Scientist: The target is a YbaB/EbfC family DNA-binding protein from Occultella.

Target sequence: MSWQAGYEESLSKLEALTEIATTRASAMQGANARLGGVRIESWSPQRDVKVVIDSTGLIQDVEFTEAATRSSPLALNRGLMRAHDDALRALAAQVEEIAADELADSPELRESLQSTYRNGLPQRVFDDASE

Starting minibinder: MTPEEKNKAFALLLKKIDDLEKIMEDSIKAIRNSDLSLQIKSQLYKELAKEDIPALRALREQAEAVKNAN

Folding the sequences together gives this model.
């Protein structure tokens, strides 16, 4: 192979890498900006407790209404845990949208982001206290 | 093409490779400095470090090998 042919091959590979890298960087910046704006509020079924989370899934705020003064400690506990679990499901749904919108042209990154939230959310069972 | 023209062509190619490396490094800094969770940062960093940067380093090695061959 002549050095001119090798030079042209290297230049062609560089141009392809530049397009891939800049597209990926732009897509990640867009997803990052939207994730940074996530705020999800979720109410307990009795509406005596509200939970607020951000994109980390960590509780940022909890609000108890006047109705909470009439709830048992067990009911408050279950309500809070259900509100947080509902917020986490809403977060996963919002991340699905963000990934679909921002990472449409980056399918491996899209799946990585979606999978992180799909697989990383806690699963809690709120059974009936049949009593 | 003269030896001077060859040297100038490879100088420009290697400079373009250096410029792209800086763009990739700046992207890593932007991820590191973001308010995203550590879990998300780690996932995004993994894609850059596992795919883009190794491919660029391999390209630099290839270009230098072509420059030094006859």
């Amino acid at each position: 192979m002549s050095w001119q042919a090798g030079y042209e091959e290297s230049l062609s590979k560089l141009e392809a890498l530049t397009e891939i890298a800049t597209t990926r960087a732009s897509a990640m910046q867009g997803a990052n900006a939207r994730l940074g704006g996530v705020r999800i509020e979720s109410w307990s079924p009795q509406r005596d407790v509200k939970v607020v989370i951000d994109s980390t899934g960590l509780i940022q705020d909890v609000e108890f209404t006047e109705a909470a003064t009439r709830s048992s400690p067990l009911a408050l506990n279950r309500g809070l845990m259900r509100a947080h679990d509902d917020a986490l499901r809403a977060l996963a749904a919002q991340v699905e949208e963000i990934a679909a919108d921002e990472l449409a042209d980056s399918p491996e990154l899209r799946e990585s982001l979606q999978s992180t939230y799909r697989n990383g959310l806690p699963q809690r069972v709120f059974d009936d206290a049949s009593e | 093409m003269t030896p001077e023209e060859k040297n100038k062509a490879f100088a420009l190619l290697l400079k373009k490779i250096d410029d792209l490396e800086k763009i990739m490094e700046d992207s890593i800094k932007a991820i590191r400095n973001s308010d995203l969770s550590l879990q998300i940062k780690s996932q995004l960093y993994k894609e850059l470090a596992k795919e883009d940067i190794p491919a660029l380093r391999a390209l630099r090695e290839q270009a230098e090998a072509v420059k030094n061959a006859n």

Colleague: All structures and effects on binding here are computed predictions, not measurements.

Scientist: What happens when the first step puts L12E, D35S and A58D into the binder?

Colleague: They are predicted to strengthen binding, and this becomes the working design. None of the old residues touches the target consistently. Now E12, in the binder's first helix, hydrogen-bonds to target Y7, and the backbone of S35, in the connecting loop, bonds to target S55. D58, in the second helix, makes no lasting contact. The new bonds may help, but no substitution can be credited alone.

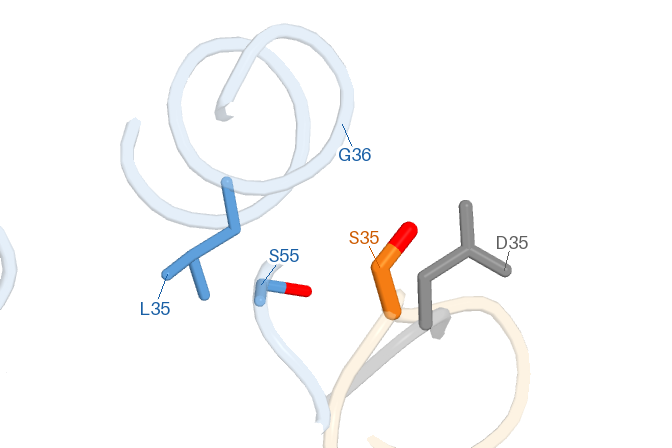
D35S near target L35, G36 and S55, with the old binder overlaid on the new pose, the old side chain gray, the new one orange and target residues blue. Only one of the repeated predictions is pictured each time, with dashes for its possible hydrogen bonds; only those that persist from model to model count as bonds in the text.

Scientist: How about adding K6A, M24E and E47N?

Colleague: Predicted affinity decreases sharply, so they are dropped. Binder position 6 still touches target W3, and position 24 is marginal either way. Binder E47, in the second helix, lies against target E108 and L109, which asparagine only grazes. That could be part of the cost.

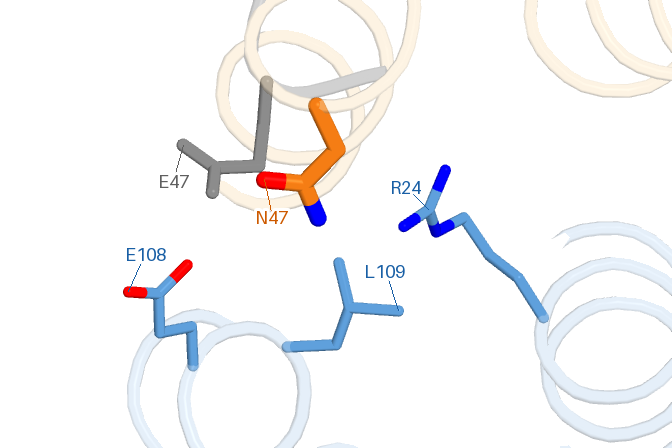
E47N with target R24, E108 and L109, the old binder overlaid on the new pose.

Scientist: And A30I alone, in the first helix?

Colleague: It is expected to reduce affinity, so alanine stays. Alanine fits against target M28 and Q29, whereas isoleucine keeps only Q29. The hydrogen bond from binder S27 to the backbone of target A25 also goes. A branched side chain may be too bulky where the helices approach so closely.

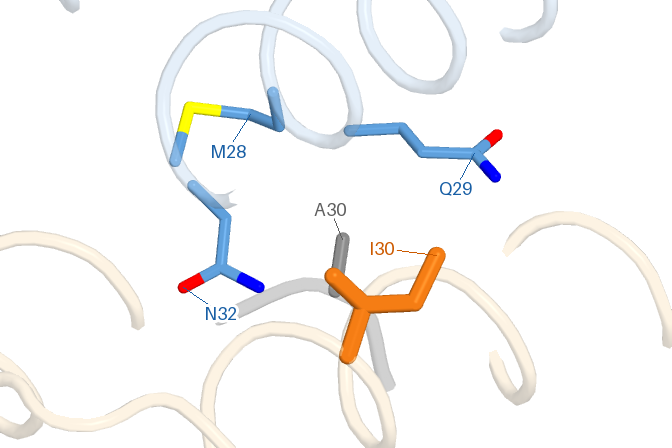
A30I beside target M28, Q29 and N32.

Scientist: What do K6M, K16R and I40F do together?

Colleague: They are predicted to weaken binding and are not kept. Binder M6 still meets target W3, while R16 retains target L14 but loses L11. In the second helix, I40 rests against target T116 and Y117; phenylalanine instead reaches L103, L109 and L113, and the binder shifts. The ring may not fit the original site, though its effect isn't isolated.

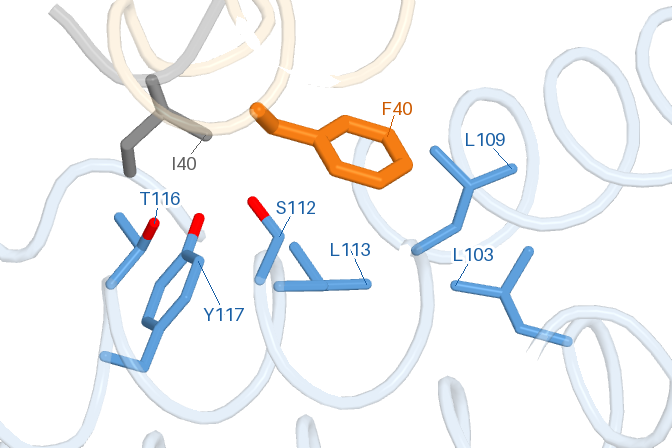
I40F among target L103, L109, S112, L113, T116 and Y117.

Scientist: What about S27V, in the first helix?

Colleague: Predicted affinity decreases, and serine stays. It hydrogen-bonds to target R24 and the backbone of A25. Valine touches A25 but has no hydroxyl, so the likely cost is trading those bonds for a nonpolar contact.

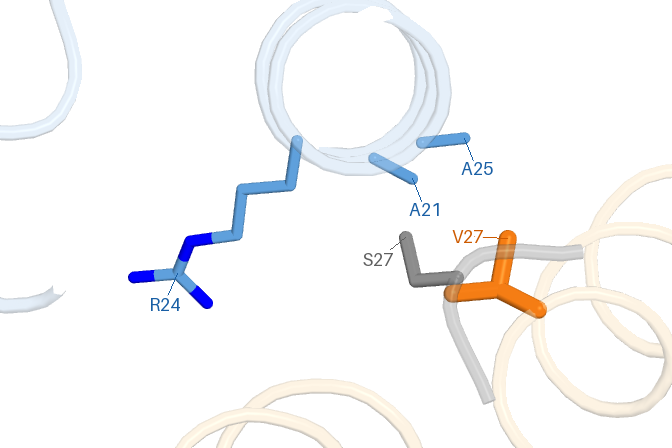
S27V beside target A21, R24 and A25.

Scientist: E12K reverses a charge on the binder. How does that step go?

Colleague: The substitution is expected to reduce affinity, so the working design keeps E12. Glutamate can accept a hydrogen bond from the hydroxyl of target Y7. Lysine's side chain cannot, and it finds no stable partner, which suggests that the bond is useful.

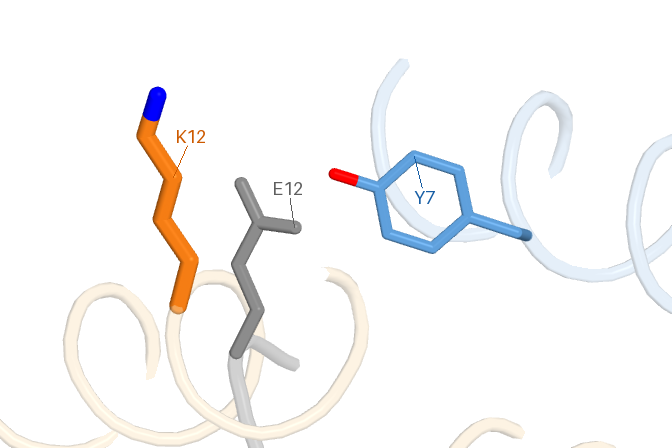
E12K with target Y7.

Scientist: And E47N by itself?

Colleague: It is predicted to weaken binding and is set aside. Asparagine leaves target E108 and L109 for R24, and the binder moves. Glutamate's longer side chain may be needed to reach that patch, despite the like charge on E108. The loss is smaller than in the earlier combination, so K6A, M24E or both probably contributed there.

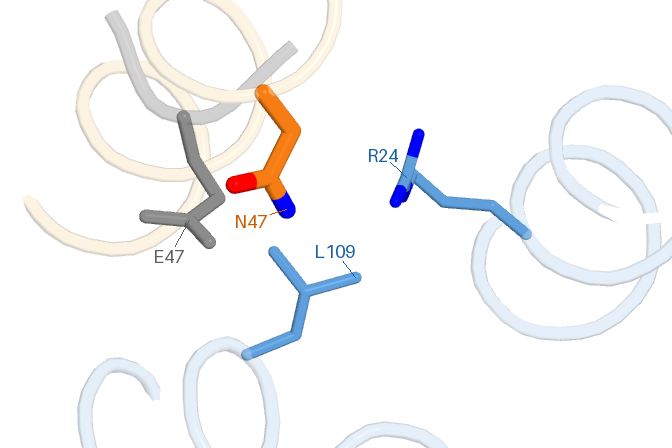
E47N with target R24 and L109, the old binder overlaid on the new pose.

Scientist: What does V66M do, near the end of the second helix?

Colleague: Predicted affinity decreases, so valine remains. It nestles against target W3, G6 and Y7, with a backbone hydrogen bond to W3. Methionine keeps only G6, in a shifted pose. Glycine's lack of a side chain probably leaves a shallow hollow between the aromatic residues that suits compact valine.

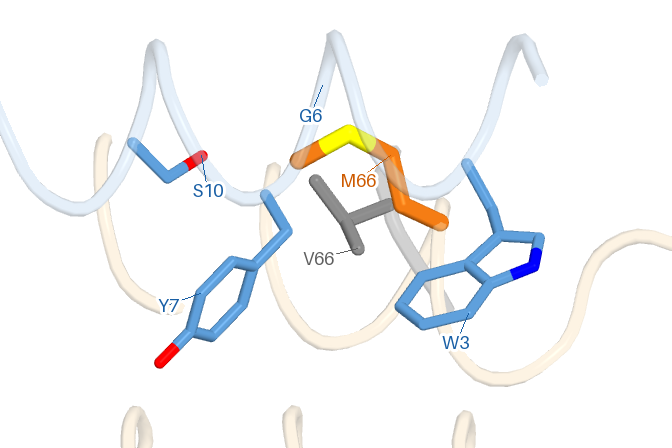
V66M near target W3, G6, Y7 and S10.

Scientist: Suppose the binder takes S27F, I31M and V66Y.

Colleague: That set is expected to reduce affinity and isn't carried forward. Binder F27 replaces serine's hydrogen bonds with contacts to target A25, M28 and Q29, and position 31 moves from target M28 to N32. Binder Y66 touches target M1 and G6 and hydrogen-bonds to E9, but gives up W3 and Y7. The new contacts apparently don't repay those lost.

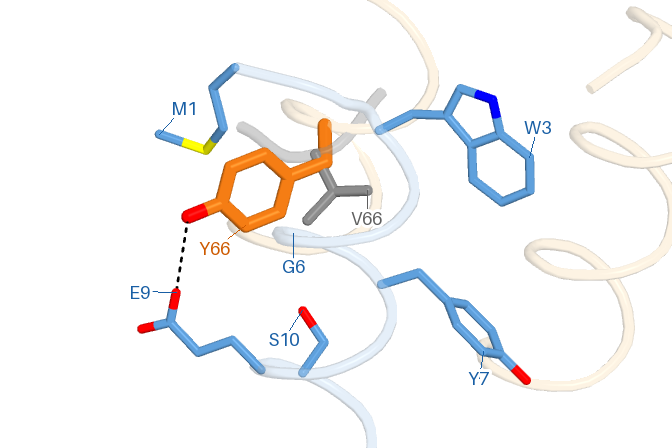
V66Y with target M1, W3, G6, Y7, E9 and S10.

Scientist: What comes of I23M, I31F and Q62Y?

Colleague: Predicted affinity is about unchanged, and the working design stands. Binder M23 preserves contact with target A21 and T22, as F31 does with target M28. Binder position 62 exchanges a hydrogen bond to target S10 for one to E9 and also touches G6. The pose moves somewhat, and the substitutions may be individually tolerated or may offset each other.

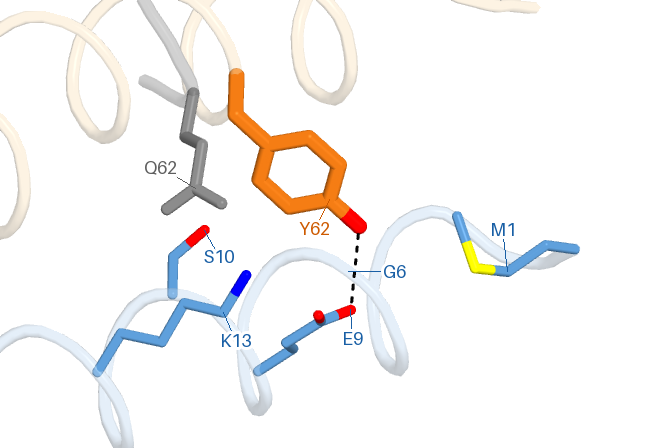
Q62Y near target M1, G6, E9, S10 and K13.

Scientist: And L36R, in the binder's connecting loop?

Colleague: It is predicted to weaken binding greatly, so leucine stays. Leucine sits in a hydrophobic cluster of target L35, L113 and Y117, while arginine holds no consistent contact. The binder shifts, and even its distant L13 and L20 lose contact with target S10 and L17, respectively. Leucine seems to be an anchor that a charged side chain cannot replace.

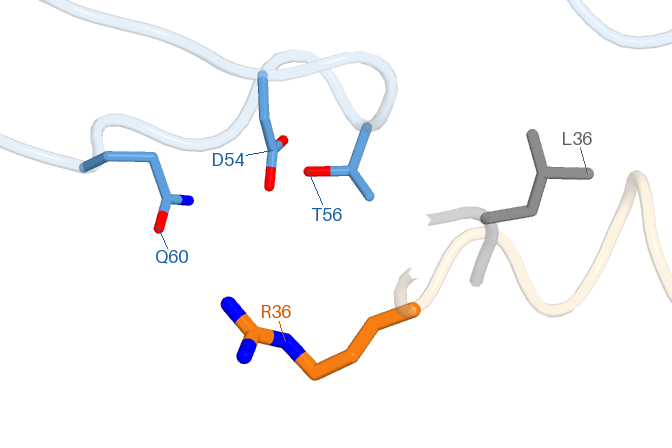
L36R with target D54, T56 and Q60, the old binder overlaid on the new pose.

Scientist: How does a step with E12L, L20F and V66T fare?

Colleague: Predicted affinity decreases steeply, and none is kept. Binder L12 cannot make glutamate's hydrogen bond to target Y7, and T66 retains target W3 but loses G6 and Y7. Binder F20 keeps target L14, L17 and T18 and adds A21. The lost contacts around Y7 are a plausible cause, though the larger ring could also contribute.

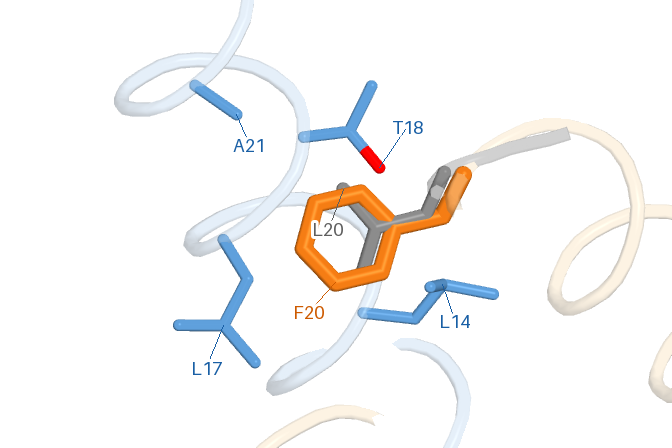
L20F against target L14, L17, T18 and A21.

Scientist: What about E47T?

Colleague: This is expected to reduce affinity, so glutamate stays. Threonine loses target E108 and L109 without settling on anything else. As with asparagine, a shorter, uncharged side chain seems unable to hold that patch.

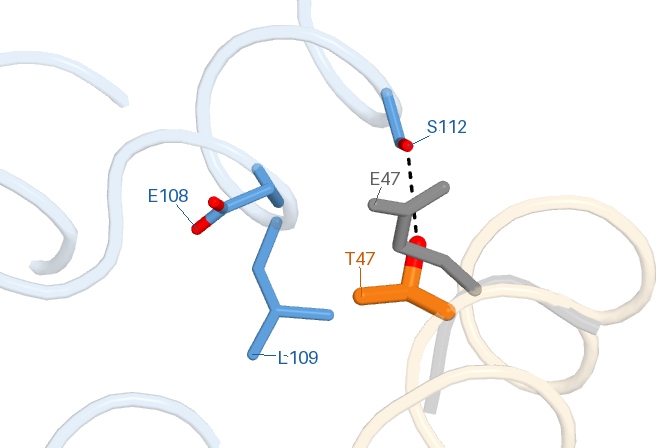
E47T near target E108, L109 and S112.

Scientist: And K6R, L48Y and L59A together?

Colleague: They are predicted to weaken binding and are discarded. Binder R6 still touches target W3. In the second helix, Y48 keeps target R24 but loses L109. Binder L59 lies against target L14 and L17, whereas alanine merely brushes L14. Thinner hydrophobic packing at either position could explain the result.

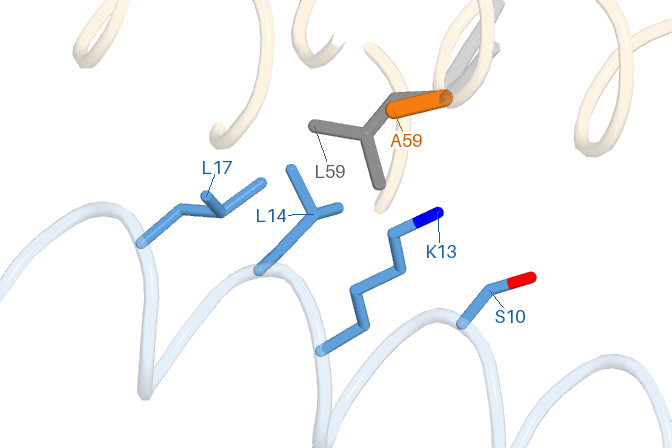
L59A with target S10, K13, L14 and L17.

Scientist: What follows from L13I, I31M and Q43N?

Colleague: Little change in affinity is expected, so the working design stays. Binder position 13 goes from contacting target Y7 and S10 to skimming S10. Position 31 leaves target M28 for a light touch on S112 and T116, which binder position 43 no longer reaches. The binder adopts a different pose, and these contacts don't explain why the prediction holds level.

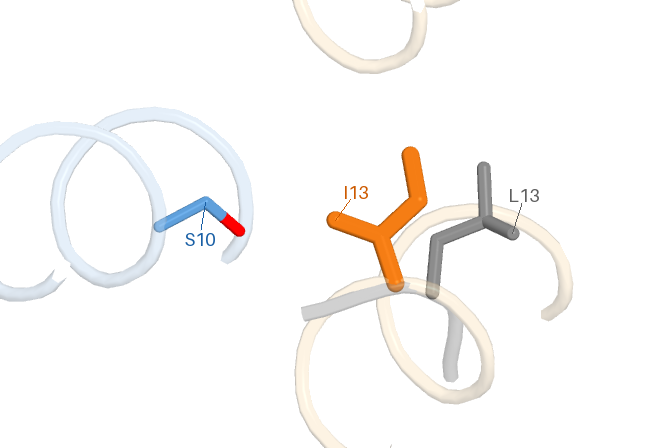
L13I with target S10, the old binder overlaid on the new pose.

Scientist: What does I40A do, early in the second helix?

Colleague: It is predicted to strengthen binding greatly, and it joins the working design. Alanine touches target T116 and Y117, just as isoleucine does, but its neighbors gain contacts. Binder S35 forms a backbone-to-backbone hydrogen bond with target T56, and the backbone of binder S37 bonds to target Y117. Farther away, binder M1 reaches target Q4. The smaller side chain probably lets the loop settle closer, which also fits the displacement in the set containing bulky I40F.

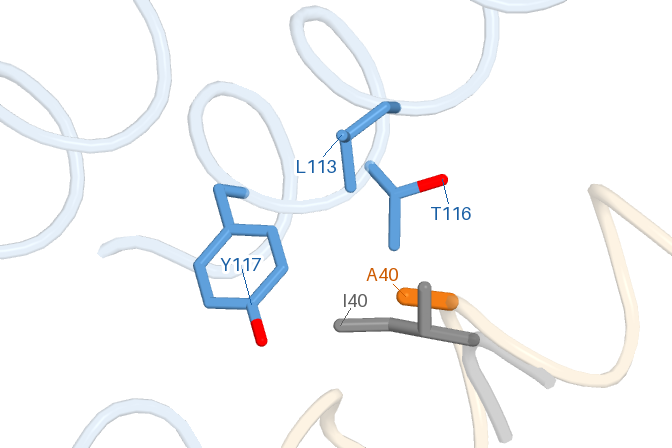
I40A beside target L113, T116 and Y117.

Scientist: From there, what about M1A, K6R and S27Q?

Colleague: Predicted affinity decreases, so they are left out. Binder positions 1 and 6 both keep target W3, but A1 loses target Q4. Binder Q27 gives up serine's hydrogen bond to target R24 for glancing contacts, and the bond between binder E12 and target Y7 disappears too. Any of these losses could contribute.

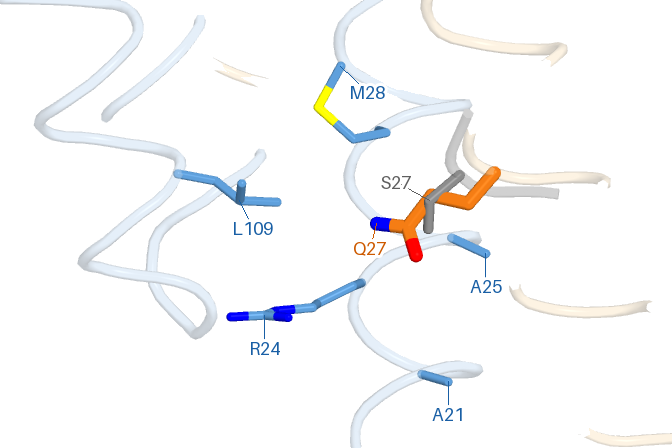
S27Q among target A21, R24, A25, M28 and L109.

Scientist: And L13R, L44R and L48M?

Colleague: They are expected to reduce affinity severely, and the leucines stay. Binder R13 keeps target Y7 but loses S10. Binder L44 and L48 both lean on target L109, with L48 also meeting R24, yet R44 has no lasting partner and M48 only grazes target A21. The binder sits differently altogether, plausibly because charges now interrupt its hydrophobic face.

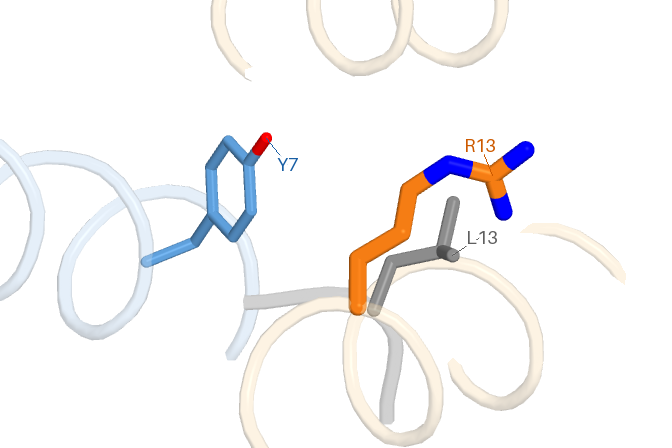
L13R with target Y7, the old binder overlaid on the new pose.

Scientist: How do A9L, K16V and N70L turn out?

Colleague: They are predicted to weaken binding substantially and aren't adopted. Binder L9 keeps target W3 and Y7 and adds a backbone hydrogen bond to Y7, but binder E12 loses its own bond to that tyrosine. Binder V16 retains target L14 without reaching L11, and position 70 stays peripheral. Crowding near Y7 or the shorter reach at position 16 may be responsible.

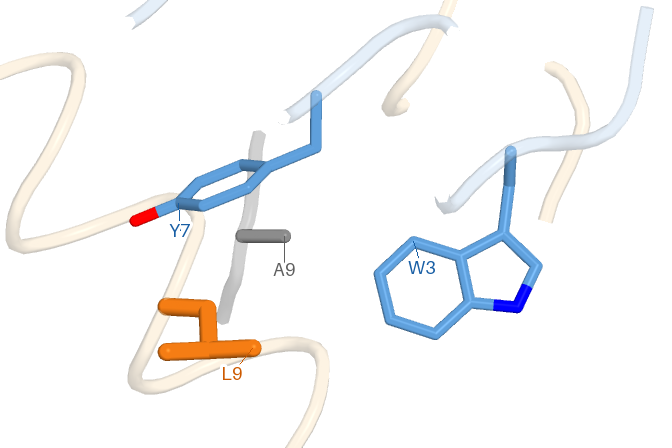
A9L beside target W3 and Y7.

Scientist: Which design is best overall?

Colleague: The one carrying L12E, D35S, I40A and A58D. Its interface is modelled with confidence, and its predicted binding is much stronger than that of the start.

Final sequence: MTPEEKNKAFAELLKKIDDLEKIMEDSIKAIRNSSLSLQAKSQLYKELAKEDIPALRDLREQAEAVKNAN

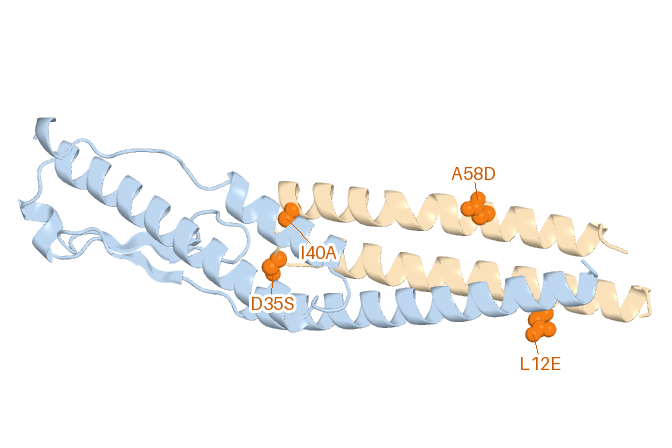
The whole final complex, with the target pale blue, the binder pale orange and side chains that differ from the start as orange spheres.

Scientist: So what does this target want from a binder?

Colleague: The predictions favor a long, mostly hydrophobic face. Binder L20 and L59 cover target L14 and L17, binder L44 and L48 meet target L109, and binder L36 anchors the loop among target L35, L113 and Y117. Of these, L36 has the most direct support.

Where the chains come close, they favor compact binder residues: alanine at 40 above all, alanine at 30, and valine at 66 against target W3, G6 and Y7. Among polar residues, they favor binder E12 bonding to target Y7, S27 bonding to target R24, and the long E47 reaching target E108 and L109, with the loop backbone close enough to bond to target S55, T56 and Y117.

They argue against arginine in place of the interface leucines, extra bulk at binder positions 30, 40 and 66, shorter residues at 47, and giving up the hydrogen bonds at 12 and 27. New contacts alone are a poor guide: binder F10 regains target W3 and Y7 in many designs whose predicted affinity decreases, while the largest predicted gain comes from trimming a side chain.